The starting design is a nanobody directed at a bacterial PIN domain-containing protein, and it sits against a largely helical face of that target.

Target sequence: MTFLLDTNLLLWSVFERMRVPPAAVELLLDPSNDFVFSVASIWEVAIKSAKHPQTFFADAAKLRSSLLSLGYLELLIASEHAIASAGLPFHHRDPFDRLLVAQAIVEDLRLLTVDGGLTAYSSLIAAV

Starting nanobody: EVQLVESGGGLVQAGGSLRLSCAASGFTSDLYTDGWYRQAPGKQRVVVASISFIDSITYSNSVKGRFTISRDNAKNTVYLQMNSLKPEDTAVYYCAKEIPLIARRRGSEYDYWGQGTQVTVSS

Here is the predicted structure of the unmutated complex.
């Protein structure tokens, strides 16, 4: 099965393994699953690292190259994703999460997330 | 070929400081997260601090503000500066290099652990 990871799970899966929920650990260890990261997550990391370097620092270029070398698949942002995100019901969600949800729906991918609030958007959203 | 060696442990009075070192040799990949763990007598091993291959740093709540993790890539060495030590910090401290979970499922890549160094904080 192919899963899109939210930004938190993506980062934890790479360098904070102890924060990954047990259900997500089982999925990540299963060789039958493929994992996808969005350019939206790379952009979120770059913005947060530049804006709040004292509380969050991560090299987005190193993150992207490392994810690719580990076999993660990259999902680009298309206009269709951006348009779909505007049509989502307004919950108090940041624009990065809204774009990830829109990409999951448009691409028919399961989105793995630690934010149970996102499950209201679609049955494609799996909270762990 | 691959080796992690901790040093710098010992006995110190409460309020004192120690600096732990973890010297790495034989590693060819840089996709590891470097971590310090500790295990108190009769307890499970728990994470203390980590520094990822993208330089993201995390501390456990019990050590925030007192401990500092750092890395010297030229020396292939990771450090843990431990200040304001408390008796509850008494444990065997281990360094580790951990691979991402997706890499583990292939069975050819492993986490690596040092032998441990004892830290004892007397009151």
């Amino acid at each position: 099965m192919t899963f899109l990871l939210d930004t938190n799970l993506l980062l934890w899966s790479v360098f904070e393994r102890m924060r990954v929920p047990p259900a997500a650990v089982e999925l990540l260890l299963d060789p039958s699953n493929d994992f996808v990261f969005s350019v939206a997550s790379i952009w979120e990391v770059a913005i947060k690292s530049a804006k709040h370097p004292q509380t969050f620092f991560a090299d987005a270029a190193k993150l992207r190259s490392s994810l690719l070398s580990l076999g993660y698949l990259e999902l680009l942002i298309a206009s269709e994703h951006a348009i779909a995100s505007a049509g989502l019901p307004f919950h108090h969600r940041d624009p990065f999460d809204r774009l990830l949800v829109a990409q999951a729906i448009v691409e028919d991918l399961r989105l793995l997330t630690v934010d149970g609030g996102l499950t209201a958007y679609s049955s494609l959203i799996a909270a762990v | 070929e691959v080796q992690l060696v901790e040093s710098g442990g010992g006995l110190v009075q409460a309020g004192g400081s120690l600096r732990l070192s973890c010297a790495a040799s034989g590693f060819t990949s840089d996709l590891y997260t470097d971590g310090w763990y500790r295990q108190a007598p009769g307890k499970q091993r728990v994470v203390v601090a980590s520094i990822s291959f993208i330089d993201s740093i995390t501390y456990s709540n019990s050590v925030k503000g007192r401990f500092t993790i750092s890395r010297d890539n030229a020396k292939n060495t990771v450090y843990l500066q431990m200040n304001s030590l408390k008796p509850e910090d008494t444990a065997v401290y281990y360094c580790a290099k951990e691979i991402p979970l997706i890499a583990r499922r292939r069975g050819s890549e492993y986490d690596y652990w040092g032998q441990g160094t004892q830290v004892t904080v007397s009151s």

Residues are numbered sequentially along each chain, without an antibody scheme. In the binder's CDR2, F53 and I54 cover a patch that includes target V14, F15, K62 and L63. In CDR3, P100, L101 and I102 span a mostly nonpolar surface including target V14, V20, L28, L70 and Y72, while binder E98 and D111 form salt bridges with target R17.

All structures and binding effects here are model predictions, and experiments might show otherwise. Each mutant is built on and compared with the incumbent, the best design so far.

## Mutant 1: R104G

Binder R104 lies near target R17, another positive charge. With glycine in its place, predicted affinity is essentially unchanged, and the starting design stays. G104 makes no lasting contact, so the apparent repulsion probably costs little.

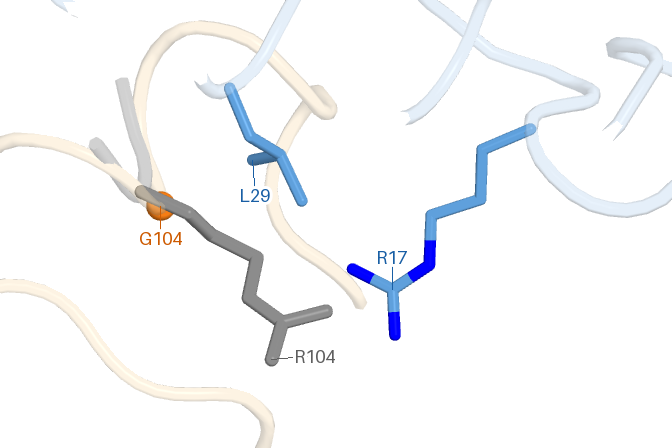
R104G beside target R17 and L29, with the old side chain gray, the new residue orange and the target blue. Only one of the repeated predictions is pictured each time, with dashes for its possible hydrogen bonds; some don't hold up in repeat predictions, and the text doesn't count them.

## Mutant 2: I99D

Binder I99 hydrogen-bonds to target R17 through its backbone. On mutation to aspartate, predicted affinity falls steeply, and I99 is retained. The calculation finds no reliable placement for this mutant. Although an acid near arginine looks attractive, the loop may need a nonpolar side chain here to hold its shape.

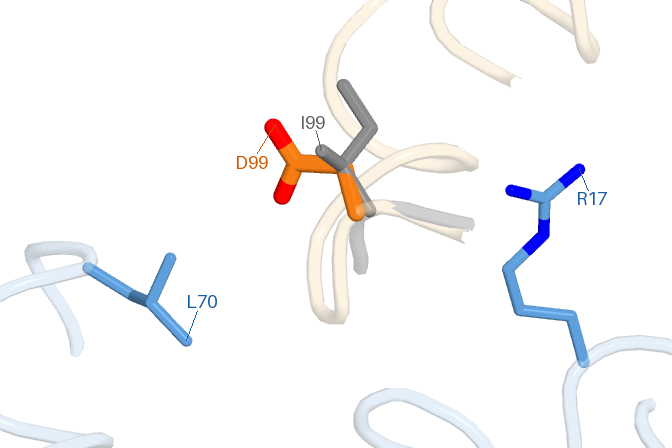
I99D laid onto the earlier design's pose, near target R17 and L70.

## Mutant 3: D55W and I102L

Binder D55 rests on target F57, and binder I102 on target L70 and Y72. The double mutant ranks better and becomes the incumbent.

W55 still meets target F57, while L102 touches target S13 and Y72, adding a backbone hydrogen bond to the latter. An aromatic partner may suit F57, and leucine's branching may seat CDR3 better, but their contributions cannot be separated.

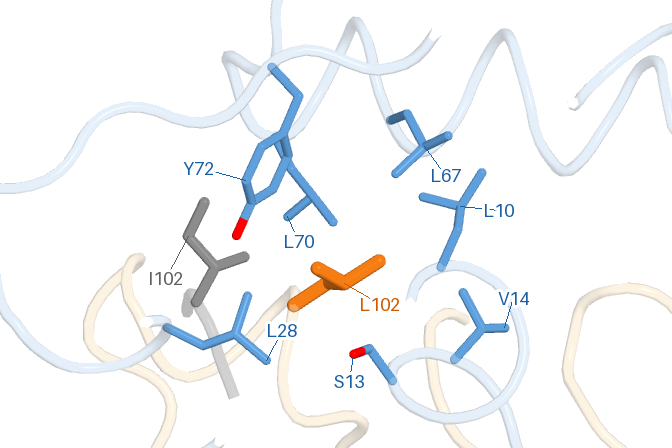
I102L among target S13, V14, L67, L70 and Y72.

## Mutant 4: L102A and R106Q

Binder L102 contacts target S13 and Y72, while binder R106 lies against target L70 and hydrogen-bonds to its backbone. Predicted binding is much weaker with the two mutations, so neither is kept.

A102 retains only packing against Y72, and Q106 has no steady partner. Lost nonpolar bulk, lost hydrogen bonds or both could be responsible.

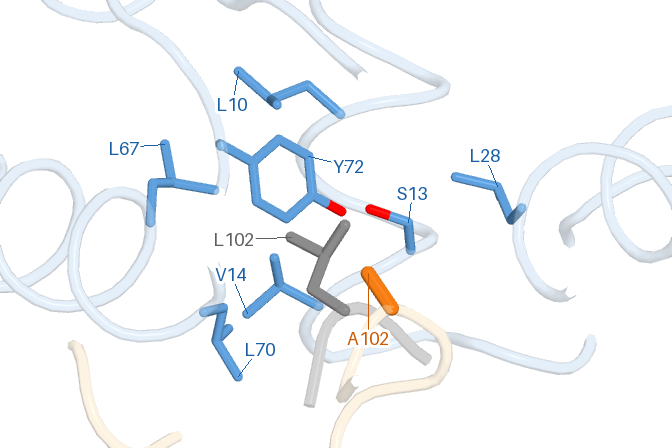
L102A with target S13, L28, L70 and Y72.

## Mutant 5: S56A

Binder S56 touches target F15 and hydrogen-bonds to the backbone of target F57. Alanine is favored by the calculation and is carried forward.

A56 gives up the hydrogen bond but stays against F15, and binder T58 gains packing with target E16. A nonpolar group probably suits this aromatic neighborhood, where a hydroxyl's bond may not repay the cost of shedding water.

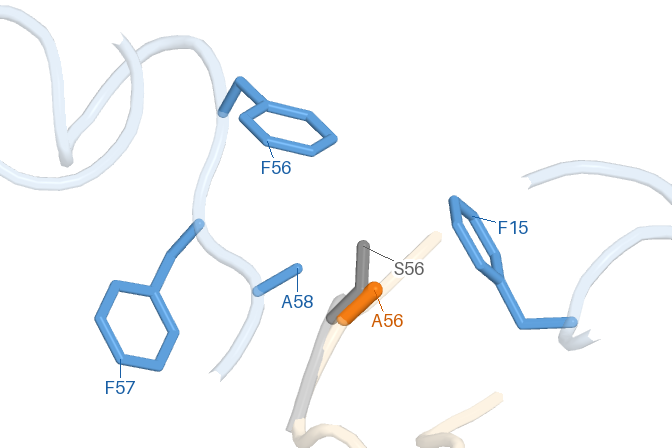
S56A next to target F15, F56 and F57.

## Mutant 6: S52Y and A103F

Two small binder residues become aromatic: S52, which touches target F15, and A103, which touches target L70. The pair underperforms badly in silico and is dropped.

Y52 hydrogen-bonds to the F15 backbone, and F103 extends to target V14 and S66. However, binder I54 loses its contact with V14 and its backbone bond to target D59, suggesting that the added bulk displaces CDR2.

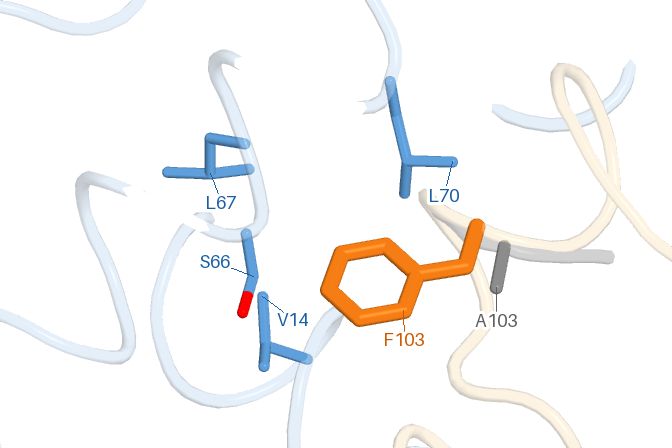
A103F near target V14, S66, L67 and L70.

## Mutant 7: F53I and A56S

Binder F53 lies across target V14, K62 and S66, and binder A56, here returned to serine, meets target F15. This mutant ranks far worse, leaving the incumbent in place.

I53 contacts F15 instead of the ring's former partners, and S56 bonds to target E16. CDR2 appears to shift, perhaps through losing the ring, though the serine also undoes a favored mutation.

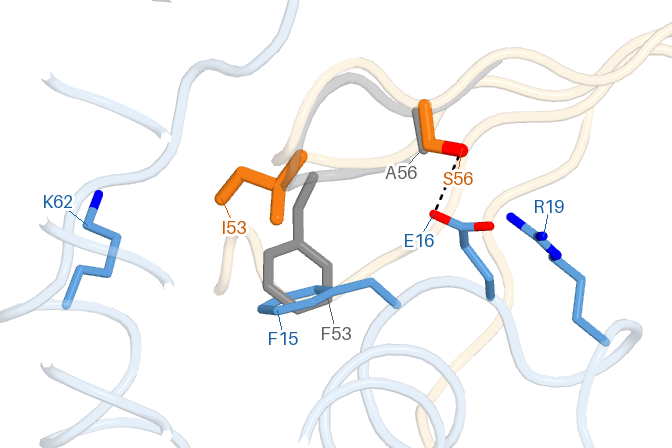
F53I and A56S near target F15, E16 and K62, with the old binder laid onto the new pose.

## Mutant 8: L101I and G107L

Binder L101 pairs its backbone with target S13 and touches target R17, V20 and V25, whereas binder G107 has no regular contact. The ranking hardly moves, and the incumbent stands.

I101 keeps the backbone bond and trades V25 for target L28 and L29, while L107 reaches target L70. Position 101 seems tolerant of different aliphatic shapes, and the extra contact brings no evident gain.

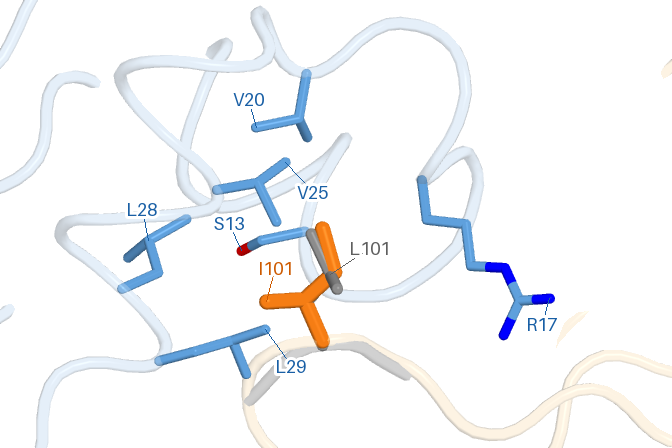
L101I amid target S13, V20, V25, L28 and L29.

## Mutant 9: F53L and L101F

The ring of binder F53 covers target V14, K62 and S66, and binder L101 sits by target S13, R17, V20 and V25. Exchanging their residue types makes predicted affinity fall sharply, and the exchange is discarded.

L53 only grazes K62 and S66. F101 touches more surface but loses the backbone bond to S13. An underfilled site at 53 and crowding at 101 are both plausible causes.

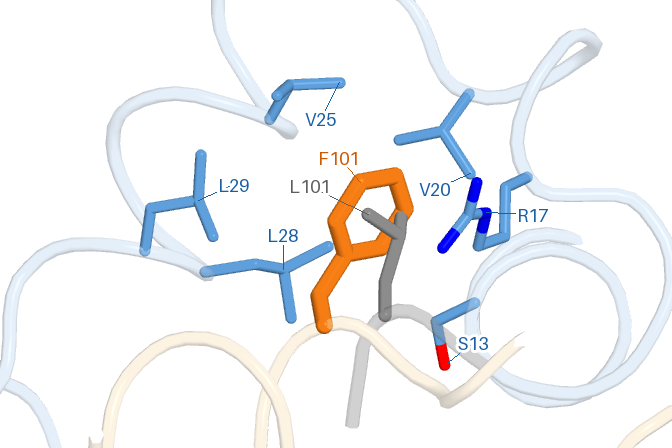
L101F with target S13, R17, V20 and L29.

## Mutant 10: A56F and I99V

Binder A56 leans on target F15, and the backbone of binder I99 bonds to target R17. This combination outperforms the incumbent in silico and replaces it.

The binder's new F56 meets both F15 and the target's own F56, while V99 preserves the backbone bond. Aromatic packing is a likely contributor, although valine's share is unknown.

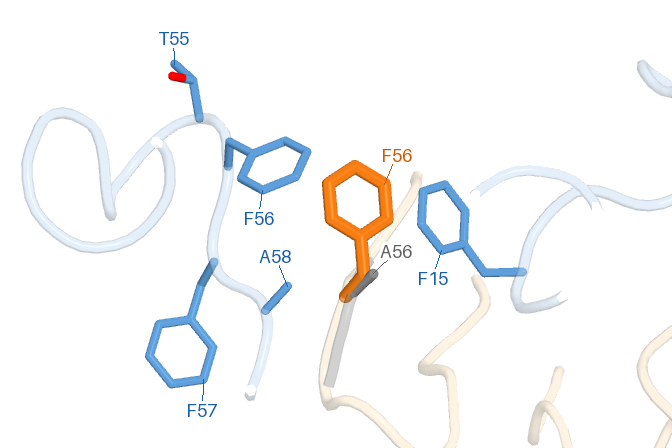
A56F beside target F15, F56 and F57.

## Mutant 11: R105K and Y110E

Binder R105 hydrogen-bonds to the backbones of target L28 and N33 and touches target L29 and F35. Binder Y110 has no stable target contact. The mutant is disfavored by the calculation and is set aside.

K105 keeps L29 but bonds to the backbone of target D30 instead, and E110 remains unengaged. Lysine probably cannot bridge backbone groups as arginine's broad tip does, though an indirect effect of E110 is possible.

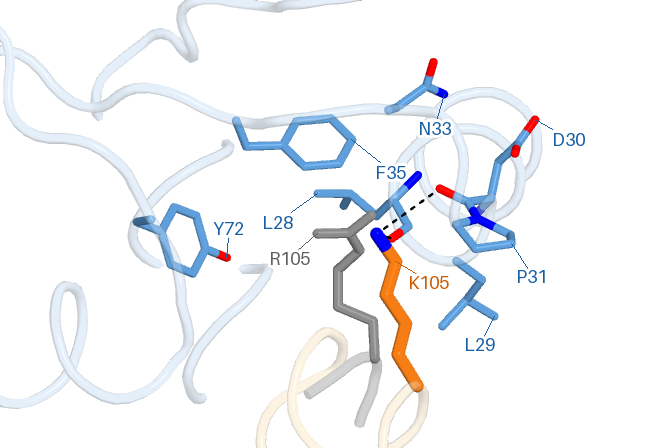
R105K near target L28, L29, D30, N33 and F35.

## Mutant 12: A103G and R106Y

Binder A103 and R106 both rest against target L70, with R106 also bonding to its backbone. After mutation, predicted binding is far weaker, so both original residues stay.

Neither G103 nor Y106 holds a contact with the target. Losing this grip on L70 may explain the drop, and glycine may also loosen the loop.

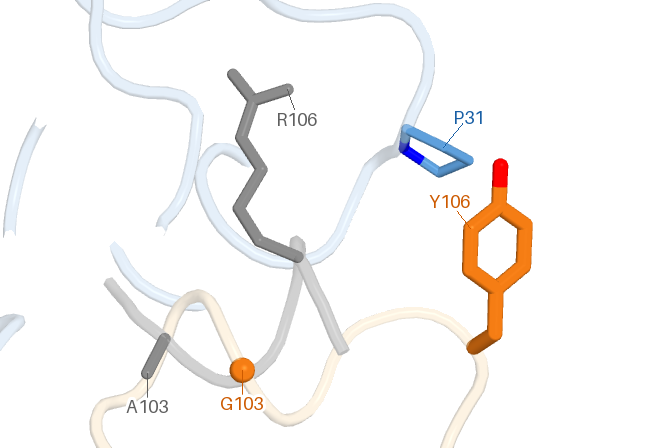
R106Y and A103G with target P31, the old binder laid onto the new pose.

## Mutant 13: P100N and A103F

Binder P100 sits on target V14, and binder A103 on target L70. The calculation strongly disfavors the pair, and the incumbent continues.

No dependable pose emerges, so contacts cannot explain the result. Proline may be bracing CDR3, and A103F has now appeared in two poorly ranked mutants, but neither mutation is isolated.

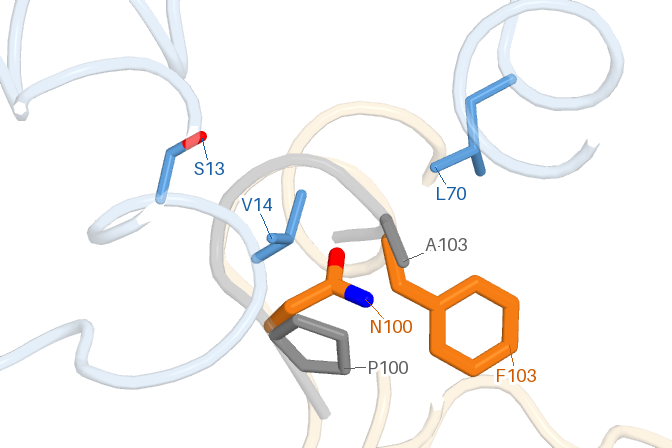
P100N and A103F by target S13, V14 and L70.

## Mutant 14: T33Q and L101V

Binder T33 hydrogen-bonds to the backbone of target V14, while binder L101 contacts target S13, V20, V25, L28 and L29. Predicted affinity rises, and both mutations enter the incumbent.

Q33 lies against target F15 and bonds to its backbone. V101 keeps the backbone pairing with S13 and touches target R17 and V20. Glutamine's reach may help, and at 101 the backbone bond may matter more than broad coverage.

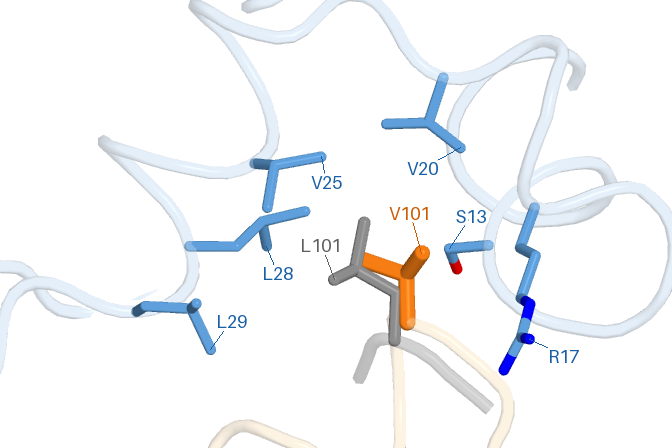
L101V among target S13, R17, V20 and V25.

## Mutant 15: F56W and R106L

Binder F56 nestles against target F15 and F56, and binder R106 touches target L70. The mutant ranks much worse and is not adopted.

Its placement is too uncertain to read contacts from. Tryptophan may be too large for the site, or leucine may be a poor substitute for arginine's long, charged side chain.

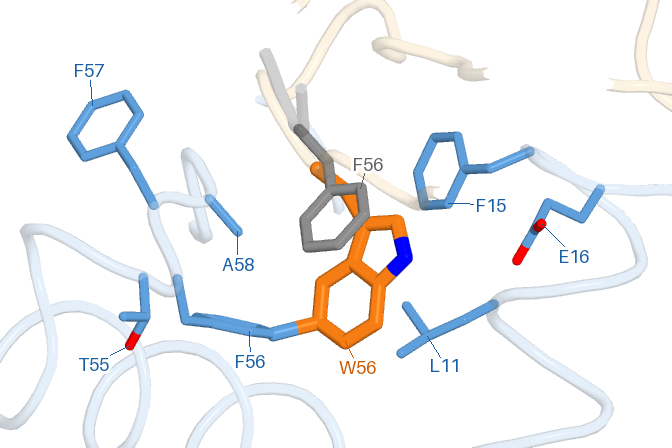
F56W alongside target L11, F15, F56 and F57.

## Mutant 16: I54N and R106S

Binder I54 is surrounded by target V14, F15, A58, K62 and L63 and pairs its backbone with target D59. Binder R106 meets target L70. A large fall in predicted affinity follows, and the incumbent is unchanged.

The model cannot settle on a bound arrangement. Burying a polar amide in the greasy site at 54 is probably costly, though losing R106 could also matter.

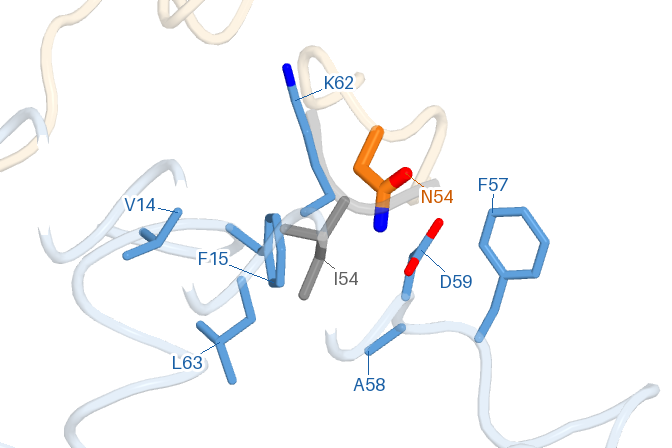
I54N amid target V14, F15, D59, K62 and L63.

## Mutant 17: Q33L and E98Q

Binder Q33 bonds to the backbone of target F15, and binder E98 forms a salt bridge with target R17. In silico, the mutant underperforms by a wide margin and is rejected.

There is no trustworthy pose to inspect. Leucine's side chain cannot hydrogen-bond and glutamine lacks a charge, so either lost polar interaction might be the cause.

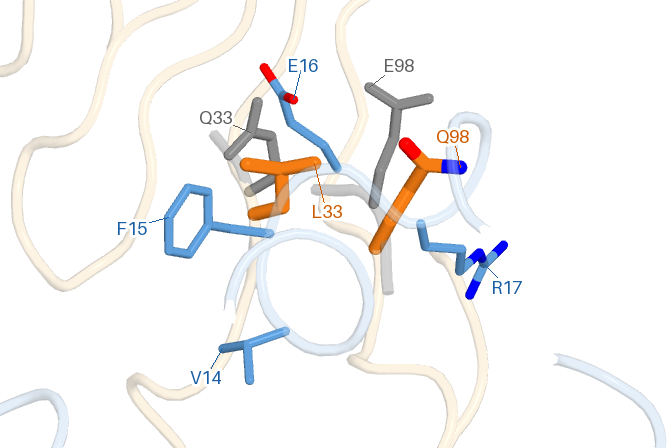
Q33L and E98Q near target V14, F15, E16 and R17.

## The resulting design

Mutant 14 is the best overall and ranks far better than the start. It carries T33Q, D55W, S56F, I99V, L101V and I102L, and its interface is predicted with confidence.

Final nanobody: EVQLVESGGGLVQAGGSLRLSCAASGFTSDLYQDGWYRQAPGKQRVVVASISFIWFITYSNSVKGRFTISRDNAKNTVYLQMNSLKPEDTAVYYCAKEVPVLARRRGSEYDYWGQGTQVTVSS

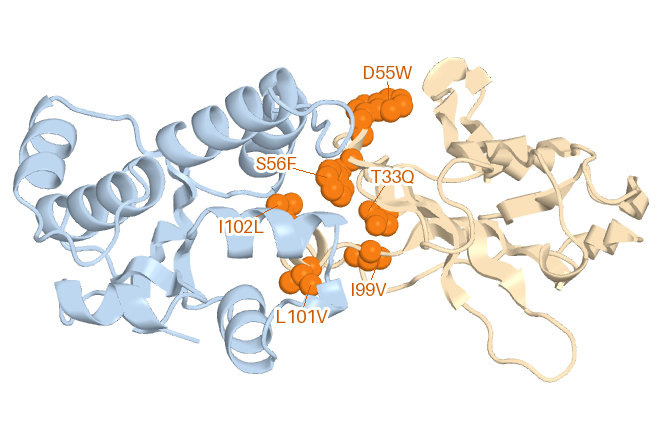
The final complex, with the target pale blue, the binder pale orange and side chains that differ from the start as orange spheres.

The predictions favor two nonpolar anchors. In CDR2, binder F53 and I54 cover the patch around target V14, K62 and L63, while aromatic residues at 55 and 56 meet target F57, F15 and F56. In CDR3, they favor a branched nonpolar residue at 99, proline at 100, a modest aliphatic residue at 101 and leucine at 102, with the backbones of the last two bonded to target S13.

Around these anchors, the calculation prefers binder glutamine at 33 against target F15, acids at 98 and 111 facing target R17, arginine at 105 for the target backbone and arginine at 106 beside target L70. It disfavors aspartate at binder position 99, as well as mutants with a smaller residue at 53, a polar one at 54, alanine at 102 or added aromatic bulk at 52, 101 or 103. Most of these preferences come from paired mutations, so they are less certain for any single position.